The target is a DUF5618 domain-containing protein from Bacteroidota, and the binder is a 92-residue minibinder.

Target sequence: MKTKKQKENPWQYIDNAKQTLKTKAIKHGEFYTYPKYVKTAGHQAWTGVLLALDELMKYKGIVIKGRKDIDDYRNFVAKQNKKILDYLNSAYNYLHLLMGYDGDLDTNTAKRGLELAEHIIHWVEKQLPENYFHQKN

Starting binder sequence: DAATLYFRLVNLYKMVKKALEYAKENGISKEIQDEVKELLDEVGELIVLILKYPDDEDEVKKISDDHDKARDLSNELLEEIFEEEEEIKAAQ

The two are predicted to dock like this:
């Protein structure tokens, strides 16, 4: 039996990333202590960005067969809003590379990455029906 | 590729510089401060090298390996900084 795929909530991924940073990565001054959990948070937030873009593609009737790569997302965003493309490229650098790959312990890296993720997700929300990601039921 | 490695190196440099400043502000031993400064200089040299040889595949790979080693050492040095800070606080 196939479970019907529910709309994924990118804000849950952002909240998970924030919780991981707060409770597991452990701040010590302007640094996190544990690279592993910075990496986890980066992956969580980056997934949230991609899921938001996936939902926007679905809503617009855009189907890309197979597994999408970063260039698929870049091309989609560039056709929609070239300024948001700049934010997507920066989010890739901060969330995927610095946090996800390197586990960069500078707390400003995570702060900037999360700000970029939230900006992109808000941009997606403006193009969707009200409360699209916040369905209560 | 060389552009993403450059970005990672620049951000590693910034993080190590912050660690050095933190160590100075919290009275961490000169020995540890000198180790952090030496690492900062090493990362700076890697930035120069990636700018000089961005299209040299073998050199980029070597710089990438050195980046990973520098990152791991920075994590070890930060741990030492935090341990010494705890010892200083415990002595108060």
């Amino acid at each position: 039996m196939k479970t019907k795929k529910q709309k994924e909530n990118p804000w849950q991924y952002i909240d998970n990333a924030k919780q991981t940073l707060k409770t597991k990565a452990i701040k010590h001054g302007e640094f996190y202590t544990y690279p592993k959990y910075v990496k986890t948070a980066g992956h969580q937030a980056w997934t949230g960005v991609l899921l938001a873009l996936d939902e926007l593609m679905k809503y617009k009737g855009i189907v890309i067969k197979g597994r999408k790569d970063i260039d698929d997302y870049r091309n989609f965003v560039a056709k929609q809003n070239k300024k948001i493309l700049d934010y997507l490229n920066s989010a890739y650098n901060y969330l995927h590379l610095l946090m996800g790959y390197d586990g960069d312990l500078d707390t400003n890296t995570a702060k900037r990455g999360l700000e970029l993720a939230e900006h992109i997700i808000h941009w997606v929300e403006k193009q969707l029906p009200e409360n699209y990601f916040h369905q209560k039921n | 590729d060389a552009a993403t490695l450059y970005f990672r190196l620049v951000n590693l440099y910034k993080m190590v510089k912050k660690a050095l400043e933190y160590a100075k502000e919290n009275g961490i031993s000169k020995e540890i401060q000198d180790e952090v400064k030496e690492l900062l200089d090493e990362v700076g040299e890697l930035i120069v090298l990636i700018l000089k040889y961005p299209d040299d595949e073998d050199e980029v790979k070597k710089i990438s390996d050195d980046h990973d080693k520098a990152r791991d050492l920075s994590n070890e040095l930060l741990e030492e900084i935090f341990e010494e800070e705890e010892e200083i606080k415990a002595a108060q």

Every statement about binding here is inferred from computed structures, and nothing was measured in the laboratory.

The first mutant carried three edits to the starting design: Tyr6→Lys and His67→Arg, on the binder's helices 1 and 3, and Asn75→His, also on helix 3. It is predicted to bind better than the start, and all three edits were carried forward. Residue 6 had no lasting contact with the target before or after. His67 had only grazed the target's Asp102, whereas Arg67 formed a salt bridge with it. Asn75 had rested on the target's Pro35; His75 kept that contact, added Leu105 and hydrogen-bonded through its side chain to the backbone of Gly103. A plausible reason for the gain is the new pairing of opposite charges at Asp102, but the three edits were not tested apart.

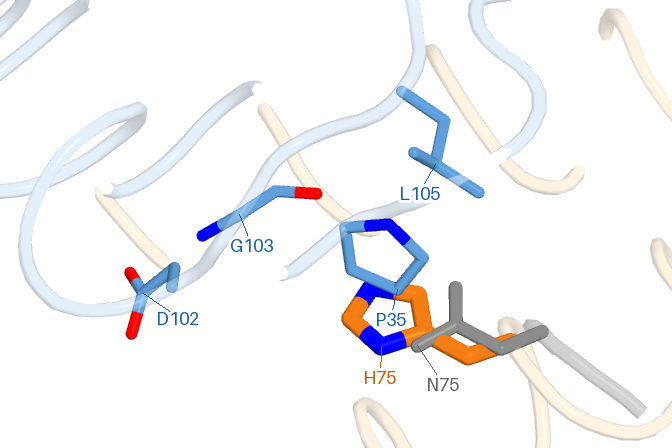
Close-up of the binder's Asn75→His edit, with the old side chain in gray, the new one in orange, and the target's Pro35, Asp102, Gly103 and Leu105 in blue. Each close-up shows one of several predicted models, with close polar atoms joined by dashes; some don't hold up in repeat predictions, and the text doesn't count them.

The next mutant combined Arg8→Gln and Asn11→Ser on helix 1 with Phe82→His on helix 3. Its predicted affinity decreased by a large margin, so the incumbent stood. Gln8 kept a hydrogen bond to the target's Asp102 but lost the salt bridge that Arg8 had made. Ser11 still touched Leu98. Phe82 had covered His28, Phe31 and Thr33 of the target, and His82 kept only His28, with a hydrogen bond. The likely cost was an ionic pair and a good deal of apolar contact, in shares that cannot be separated.

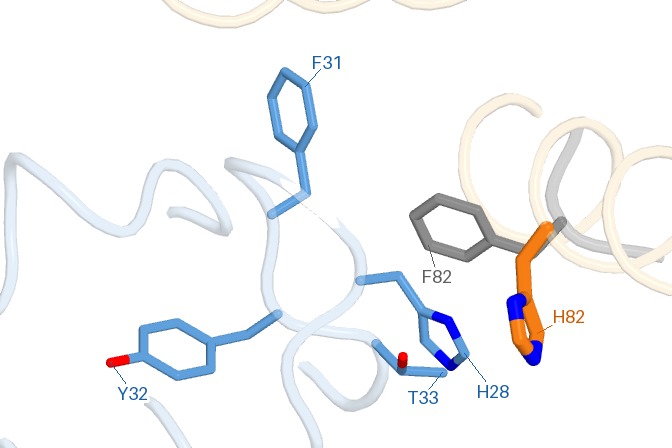
Close-up of the binder's Phe82→His edit, with the target's His28, Phe31, Tyr32 and Thr33.

Lys18→Thr on helix 1 then came together with Arg71→Tyr and Leu78→Phe on helix 3. This mutant scores far below the incumbent. Lys18 had paired with two target acids, Glu30 and Asp106, while its chain lay along Phe31; Thr18 touched only Phe31. Tyr71 stayed against Asp102 without the salt bridge of Arg71, and Phe78 kept Leu78's contacts with Phe31 and Leu105. The simplest inference is that uncharged side chains at 18 and 71 left the target's acids unpaired.

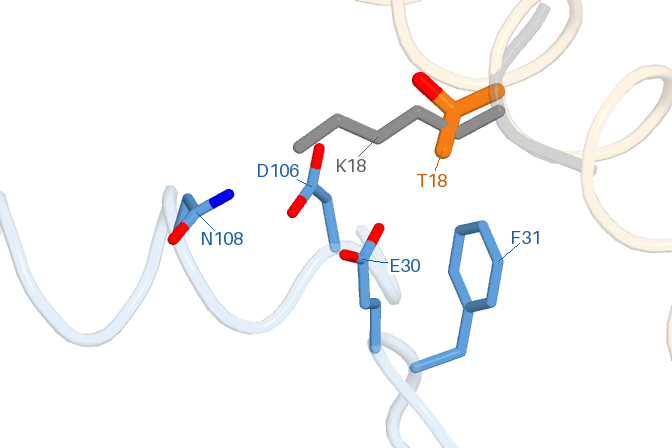
Close-up of the binder's Lys18→Thr edit, with the target's Glu30, Phe31, Asp106 and Asn108.

Another mutant brought Phe7→Tyr on helix 1 and Glu85→Arg and Glu86→Leu on helix 3. It is strongly disfavored by the calculation. Phe7 had sat among the target's Asn93, Tyr94 and Leu98, and Tyr7 lost Tyr94. Arg85 gave up the hydrogen bond that Glu85 had made to His28, while Leu86 settled against that same histidine. Tyrosine's added hydroxyl may suit the largely apolar patch around residue 7 poorly, though the changes at 85 and 86 could also have contributed.

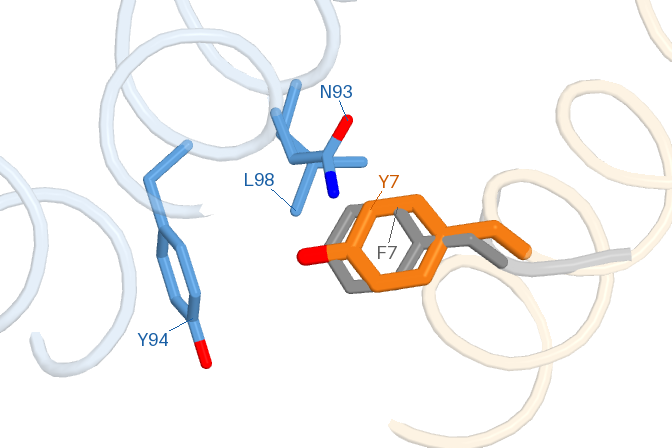
Close-up of the binder's Phe7→Tyr edit, with the target's Asn93, Tyr94 and Leu98.

Arg71→Lys and Glu85→Asn, both on helix 3, made up the following mutant. Predicted binding is essentially unchanged, and the incumbent was kept. Lys71 still touched the target's Asp102 but no longer formed a salt bridge, and it lay near the target's Lys39, a like charge. Asn85 lost the hydrogen bond to His28, and the binder's Ala19 lost its contact with Phe31. These losses would suggest a penalty, and the contacts do not explain why none appeared.

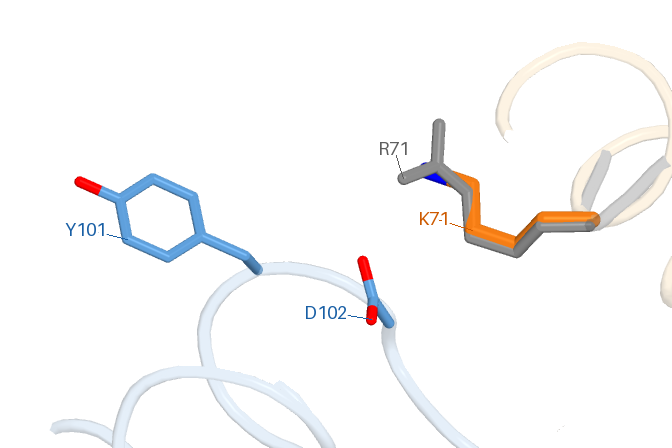
Close-up of the binder's Arg71→Lys edit, with the target's Tyr101 and Asp102.

Next came Met15→Gln and Tyr22→Arg on helix 1, with His75→Tyr on helix 3. This mutant is predicted to bind worse. Met15 had touched Phe31 and Asp106 of the target; Gln15 instead hydrogen-bonded to the backbone of Leu105. Arg22 kept Phe31 and added His28, including a hydrogen bond to its backbone. Tyr75 retained what His75 had and gained a hydrogen bond to the backbone of Asp102. Elsewhere, Lys18 lost its salt bridge with Glu30, and Ala19 and Glu85 lost their contacts. Placing polar side chains at 15 and 22, beside the aromatic Phe31, is a possible cause.

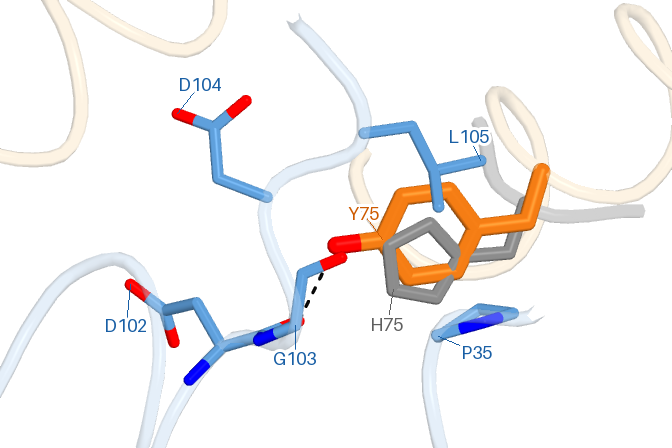
Close-up of the binder's His75→Tyr edit, with the target's Pro35, Asp102, Gly103, Asp104 and Leu105.

Lys18→Tyr on helix 1 was then paired with Arg67→Ala on helix 3. Predicted binding is reduced. Tyr18 still covered the target's Phe31 and Asp106, but the salt bridges to Glu30 and Asp106 were gone, as was Arg67's with Asp102. New contacts from the binder's Thr4 to Leu97 and from Arg8 to Tyr101 did not make up for this. Removing two positive charges that faced acids probably explains the drop, with the share of each unknown.

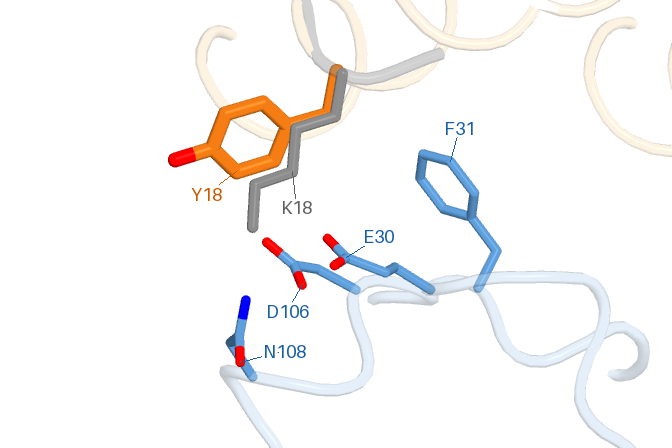
Close-up of the binder's Lys18→Tyr edit, with the target's Glu30, Phe31, Asp106 and Asn108.

Lys18→Met was tried alongside Arg71→Tyr and Leu78→Phe, the same helix 3 pair that had accompanied Thr18. This mutant, too, scores below the incumbent, though not by the large margin seen with Thr18. Met18 held on to both Phe31 and Asp106 of the target but could not form the salt bridges. Tyr71 touched Asp102 and hydrogen-bonded to Asp104, and Phe78 again matched the contacts of Leu78. Since the two mutants differ only at residue 18, the comparison suggests that a longer apolar chain is less damaging there than a short one.

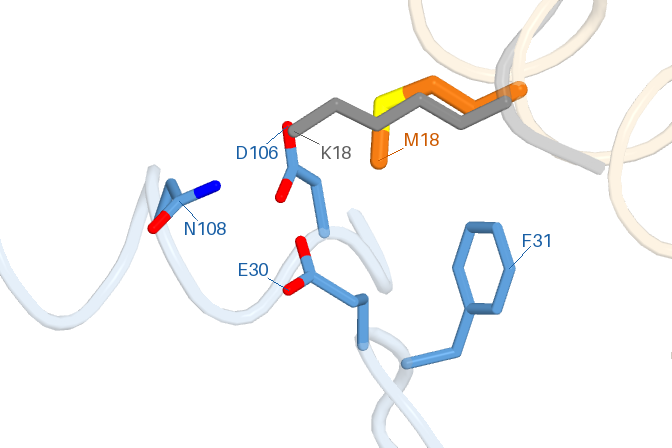
Close-up of the binder's Lys18→Met edit, with the target's Glu30, Phe31, Asp106 and Asn108.

Phe7→Asp on helix 1 joined Arg67→Ile and Leu78→Phe on helix 3 in the next mutant. Its predicted affinity decreases. Asp7 hardly reached Asn93 and Leu98 of the target and lost Tyr94 altogether. Ile67 had no lasting contact where Arg67 had paired with Asp102, and Phe78 once more kept its neighbors. A small charged group is an unlikely replacement for an aromatic ring in a largely apolar patch, although the loss at 67 may matter as well.

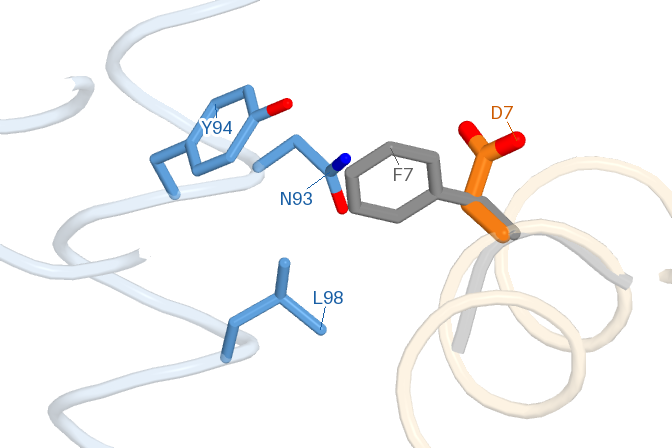
Close-up of the binder's Phe7→Asp edit, with the target's Asn93, Tyr94 and Leu98.

Phe7→His on helix 1 was combined with His75→Tyr on helix 3. The calculation places this mutant far below the incumbent. His7 kept only a marginal contact with the target's Asn93, losing Tyr94 and Leu98. Tyr75, by contrast, held Pro35 and Leu105 and hydrogen-bonded to the backbone of Asp102, Gly103 and Asp104. The visible loss is therefore at residue 7, where the smaller, more polar ring seems a poor substitute for phenylalanine.

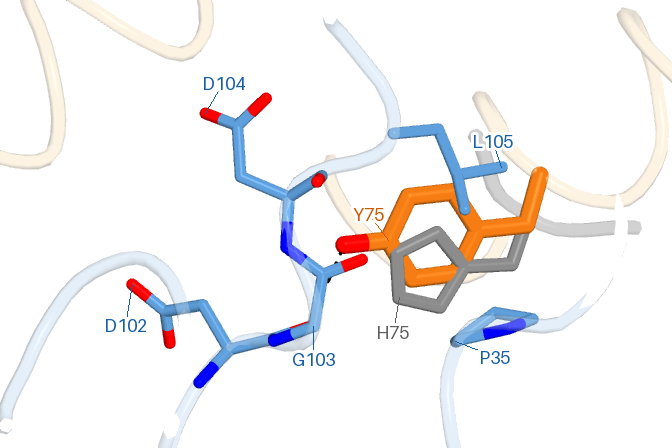
Close-up of the binder's His75→Tyr edit in this mutant, with the target's Pro35, Asp102, Gly103, Asp104 and Leu105.

Asn11→Asp and Lys18→Arg, on helix 1, were next introduced with Glu86→His on helix 3. Predicted binding is much reduced. Arg18 preserved both salt bridges, to the target's Glu30 and Asp106, and its contact with Phe31. Asp11 still touched Leu98 but brought a negative charge close to Asp104. Glu86's slight contact with His28 disappeared, as did His75's hydrogen bond to Gly103. Repulsion between the two acids is the most evident liability, though it is not proven to be the cause.

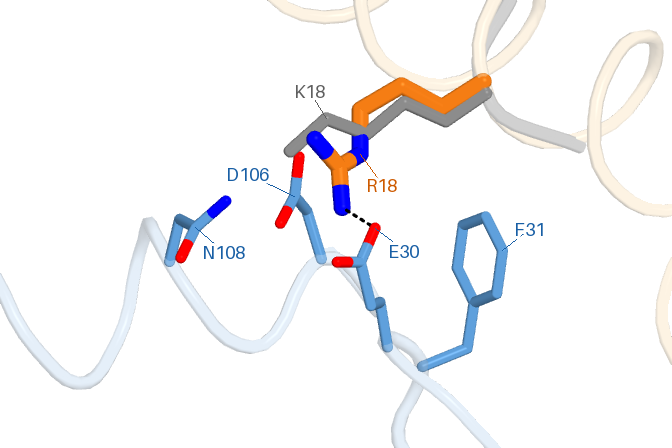
Close-up of the binder's Lys18→Arg edit, with the target's Glu30, Phe31, Asp106 and Asn108.

Asn11→Asp returned with Leu78→Ser and Phe82→Tyr, both on helix 3. This mutant is again predicted to bind far worse. Asp11 sat near the target's Asp104 as before. Ser78 exchanged Leu78's contacts with Phe31 and Leu105 for a hydrogen bond to His28, and Tyr82 kept His28 and Thr33 but lost Phe31. The likely problem is less apolar cover over Phe31, added to the clash of charges at residue 11.

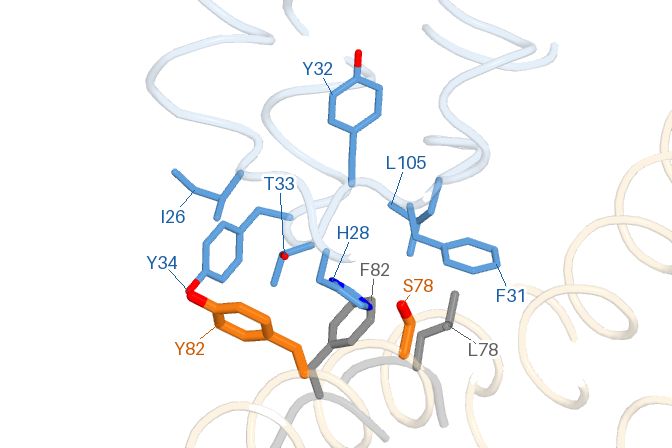
Close-up of the binder's Phe82→Tyr and Leu78→Ser edits, with nearby target residues including His28, Phe31, Thr33 and Leu105.

Ala19→Ser on helix 1 and Arg71→Ala on helix 3 formed the next mutant. It is disfavored by the calculation. Ser19 only skimmed the target's Phe31, which Ala19 had touched firmly, and Ala71 lost Asp102 entirely, salt bridge included. His75 also lost its hydrogen bond to Gly103. Alanine is too short and has no charge to replace arginine beside an acid, which may account for much of the drop.

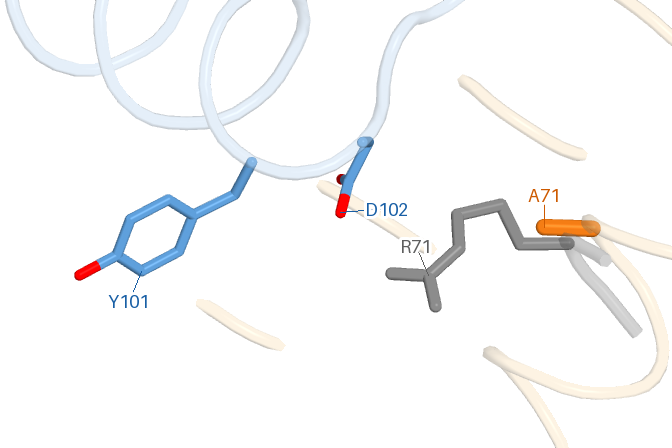
Close-up of the binder's Arg71→Ala edit, with the target's Tyr101 and Asp102.

Tyr22→Phe on helix 1 was paired with Glu85→Asp on helix 3. Predicted binding is improved, so this mutant became the incumbent and both edits were carried forward. Phe22 kept Tyr22's contact with the target's Phe31. Asp85 kept the hydrogen bond to His28 and also lay against it, and the binder's unedited Glu86 gained contact with the same histidine. Losing a hydroxyl beside an aromatic residue may have helped, but the two edits were not separated.

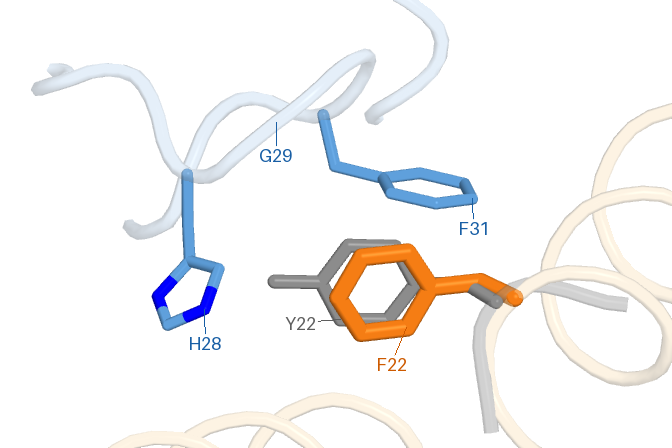
Close-up of the binder's Tyr22→Phe edit, with the target's His28, Gly29 and Phe31.

Against this new incumbent, His75→Leu and Phe82→Gln were tried together on helix 3. The mutant is predicted to bind worse. Leu75 still covered the target's Pro35 and Leu105 but could not hydrogen-bond to the backbone of Gly103. Gln82 kept His28 and gained a hydrogen bond to the backbone of Tyr32, while losing Phe31 and Thr33. Each edit put the opposite polarity where the incumbent's side chain had worked, a reasonable but unseparated explanation.

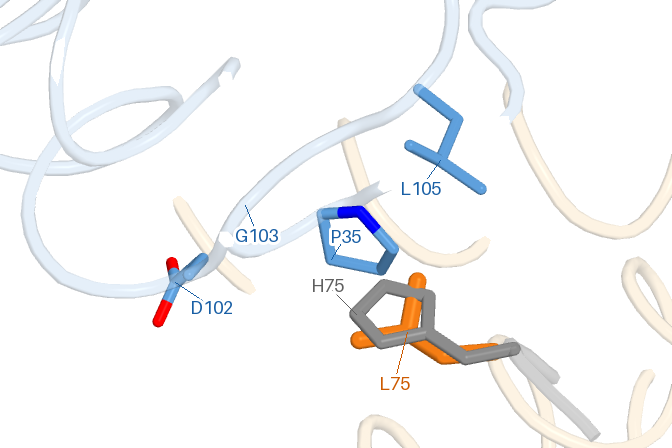
Close-up of the binder's His75→Leu edit, with the target's Pro35, Asp102, Gly103 and Leu105.

Arg8→Phe and Asn11→Lys changed two neighboring positions on helix 1. Predicted affinity decreases sharply, and the incumbent stood. Phe8 touched the target's Leu97, Leu98 and Asp102 but gave up Arg8's salt bridge with Asp102. Lys11 kept Leu98 and added Tyr94. Met15 shifted from Asp104 and Leu105 to Phe31, and His75 lost its hydrogen bond to Gly103. The lost charge pair at Asp102 is the clearest candidate for the cause.

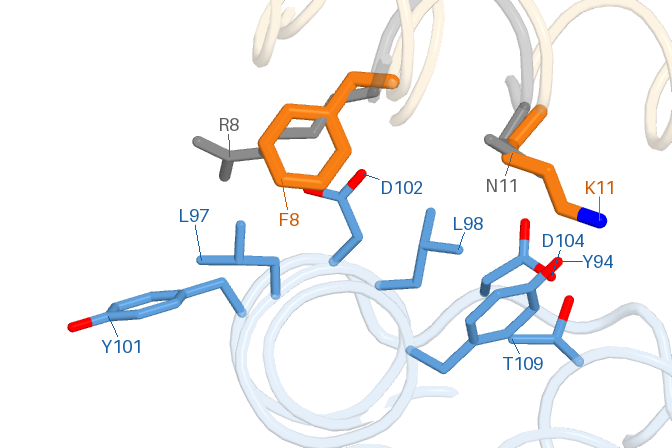
Close-up of the binder's Arg8→Phe and Asn11→Lys edits, with nearby target residues including Tyr94, Leu97, Leu98 and Asp102.

The best design overall was therefore the start plus Tyr6→Lys, His67→Arg, Asn75→His, Tyr22→Phe and Glu85→Asp. It is predicted to bind better than the start, through a confidently modelled interface.

Final binder sequence: DAATLKFRLVNLYKMVKKALEFAKENGISKEIQDEVKELLDEVGELIVLILKYPDDEDEVKKISDDRDKARDLSHELLEEIFEEDEEIKAAQ

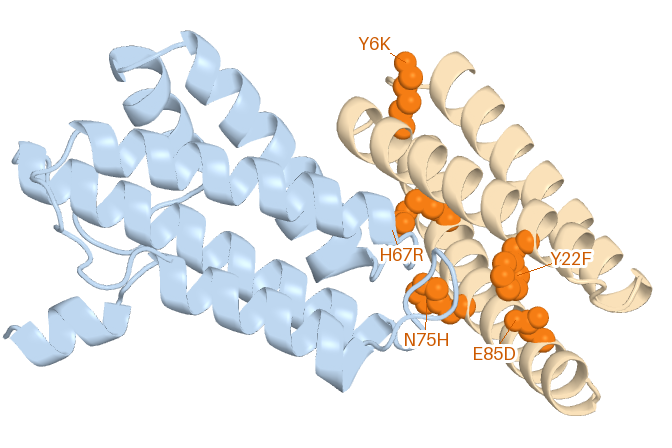
The whole final complex, with the target in pale blue, the binder in pale orange, and the side chains that differ from the start as orange spheres.

Taken together, the predictions favor a binder that presents two kinds of surface to this target. The first is apolar. Phe7 belongs against Asn93, Tyr94 and Leu98, and Phe22, Leu78 and Phe82 around Phe31, with the small Ala19 beside them. Every polar replacement tried at 7, 78 or 82 sat in a losing mutant, and so did Phe78, even though it kept Leu78's contacts. The second is basic. Arg8, Arg67 and Arg71 face Asp102, and Lys18 lies between Glu30 and Asp106. Uncharged replacements at these four positions all appeared in losing mutants. Charge alone may not be enough, since Arg18 also lost, in company with Asp11; Lys71, on the other hand, was tolerated alongside Asn85. At residue 75, histidine is favored for combining contact with Pro35 and Leu105 with a hydrogen bond to Gly103; tyrosine lost twice despite similar contacts, each time with other edits. Asn11 is best left alone, as Ser, Asp and Lys all came with large predicted losses, and an acid there, close to Asp104, looks especially unwise. Because nearly all of these edits were tested in groups, the advice for any single position remains provisional.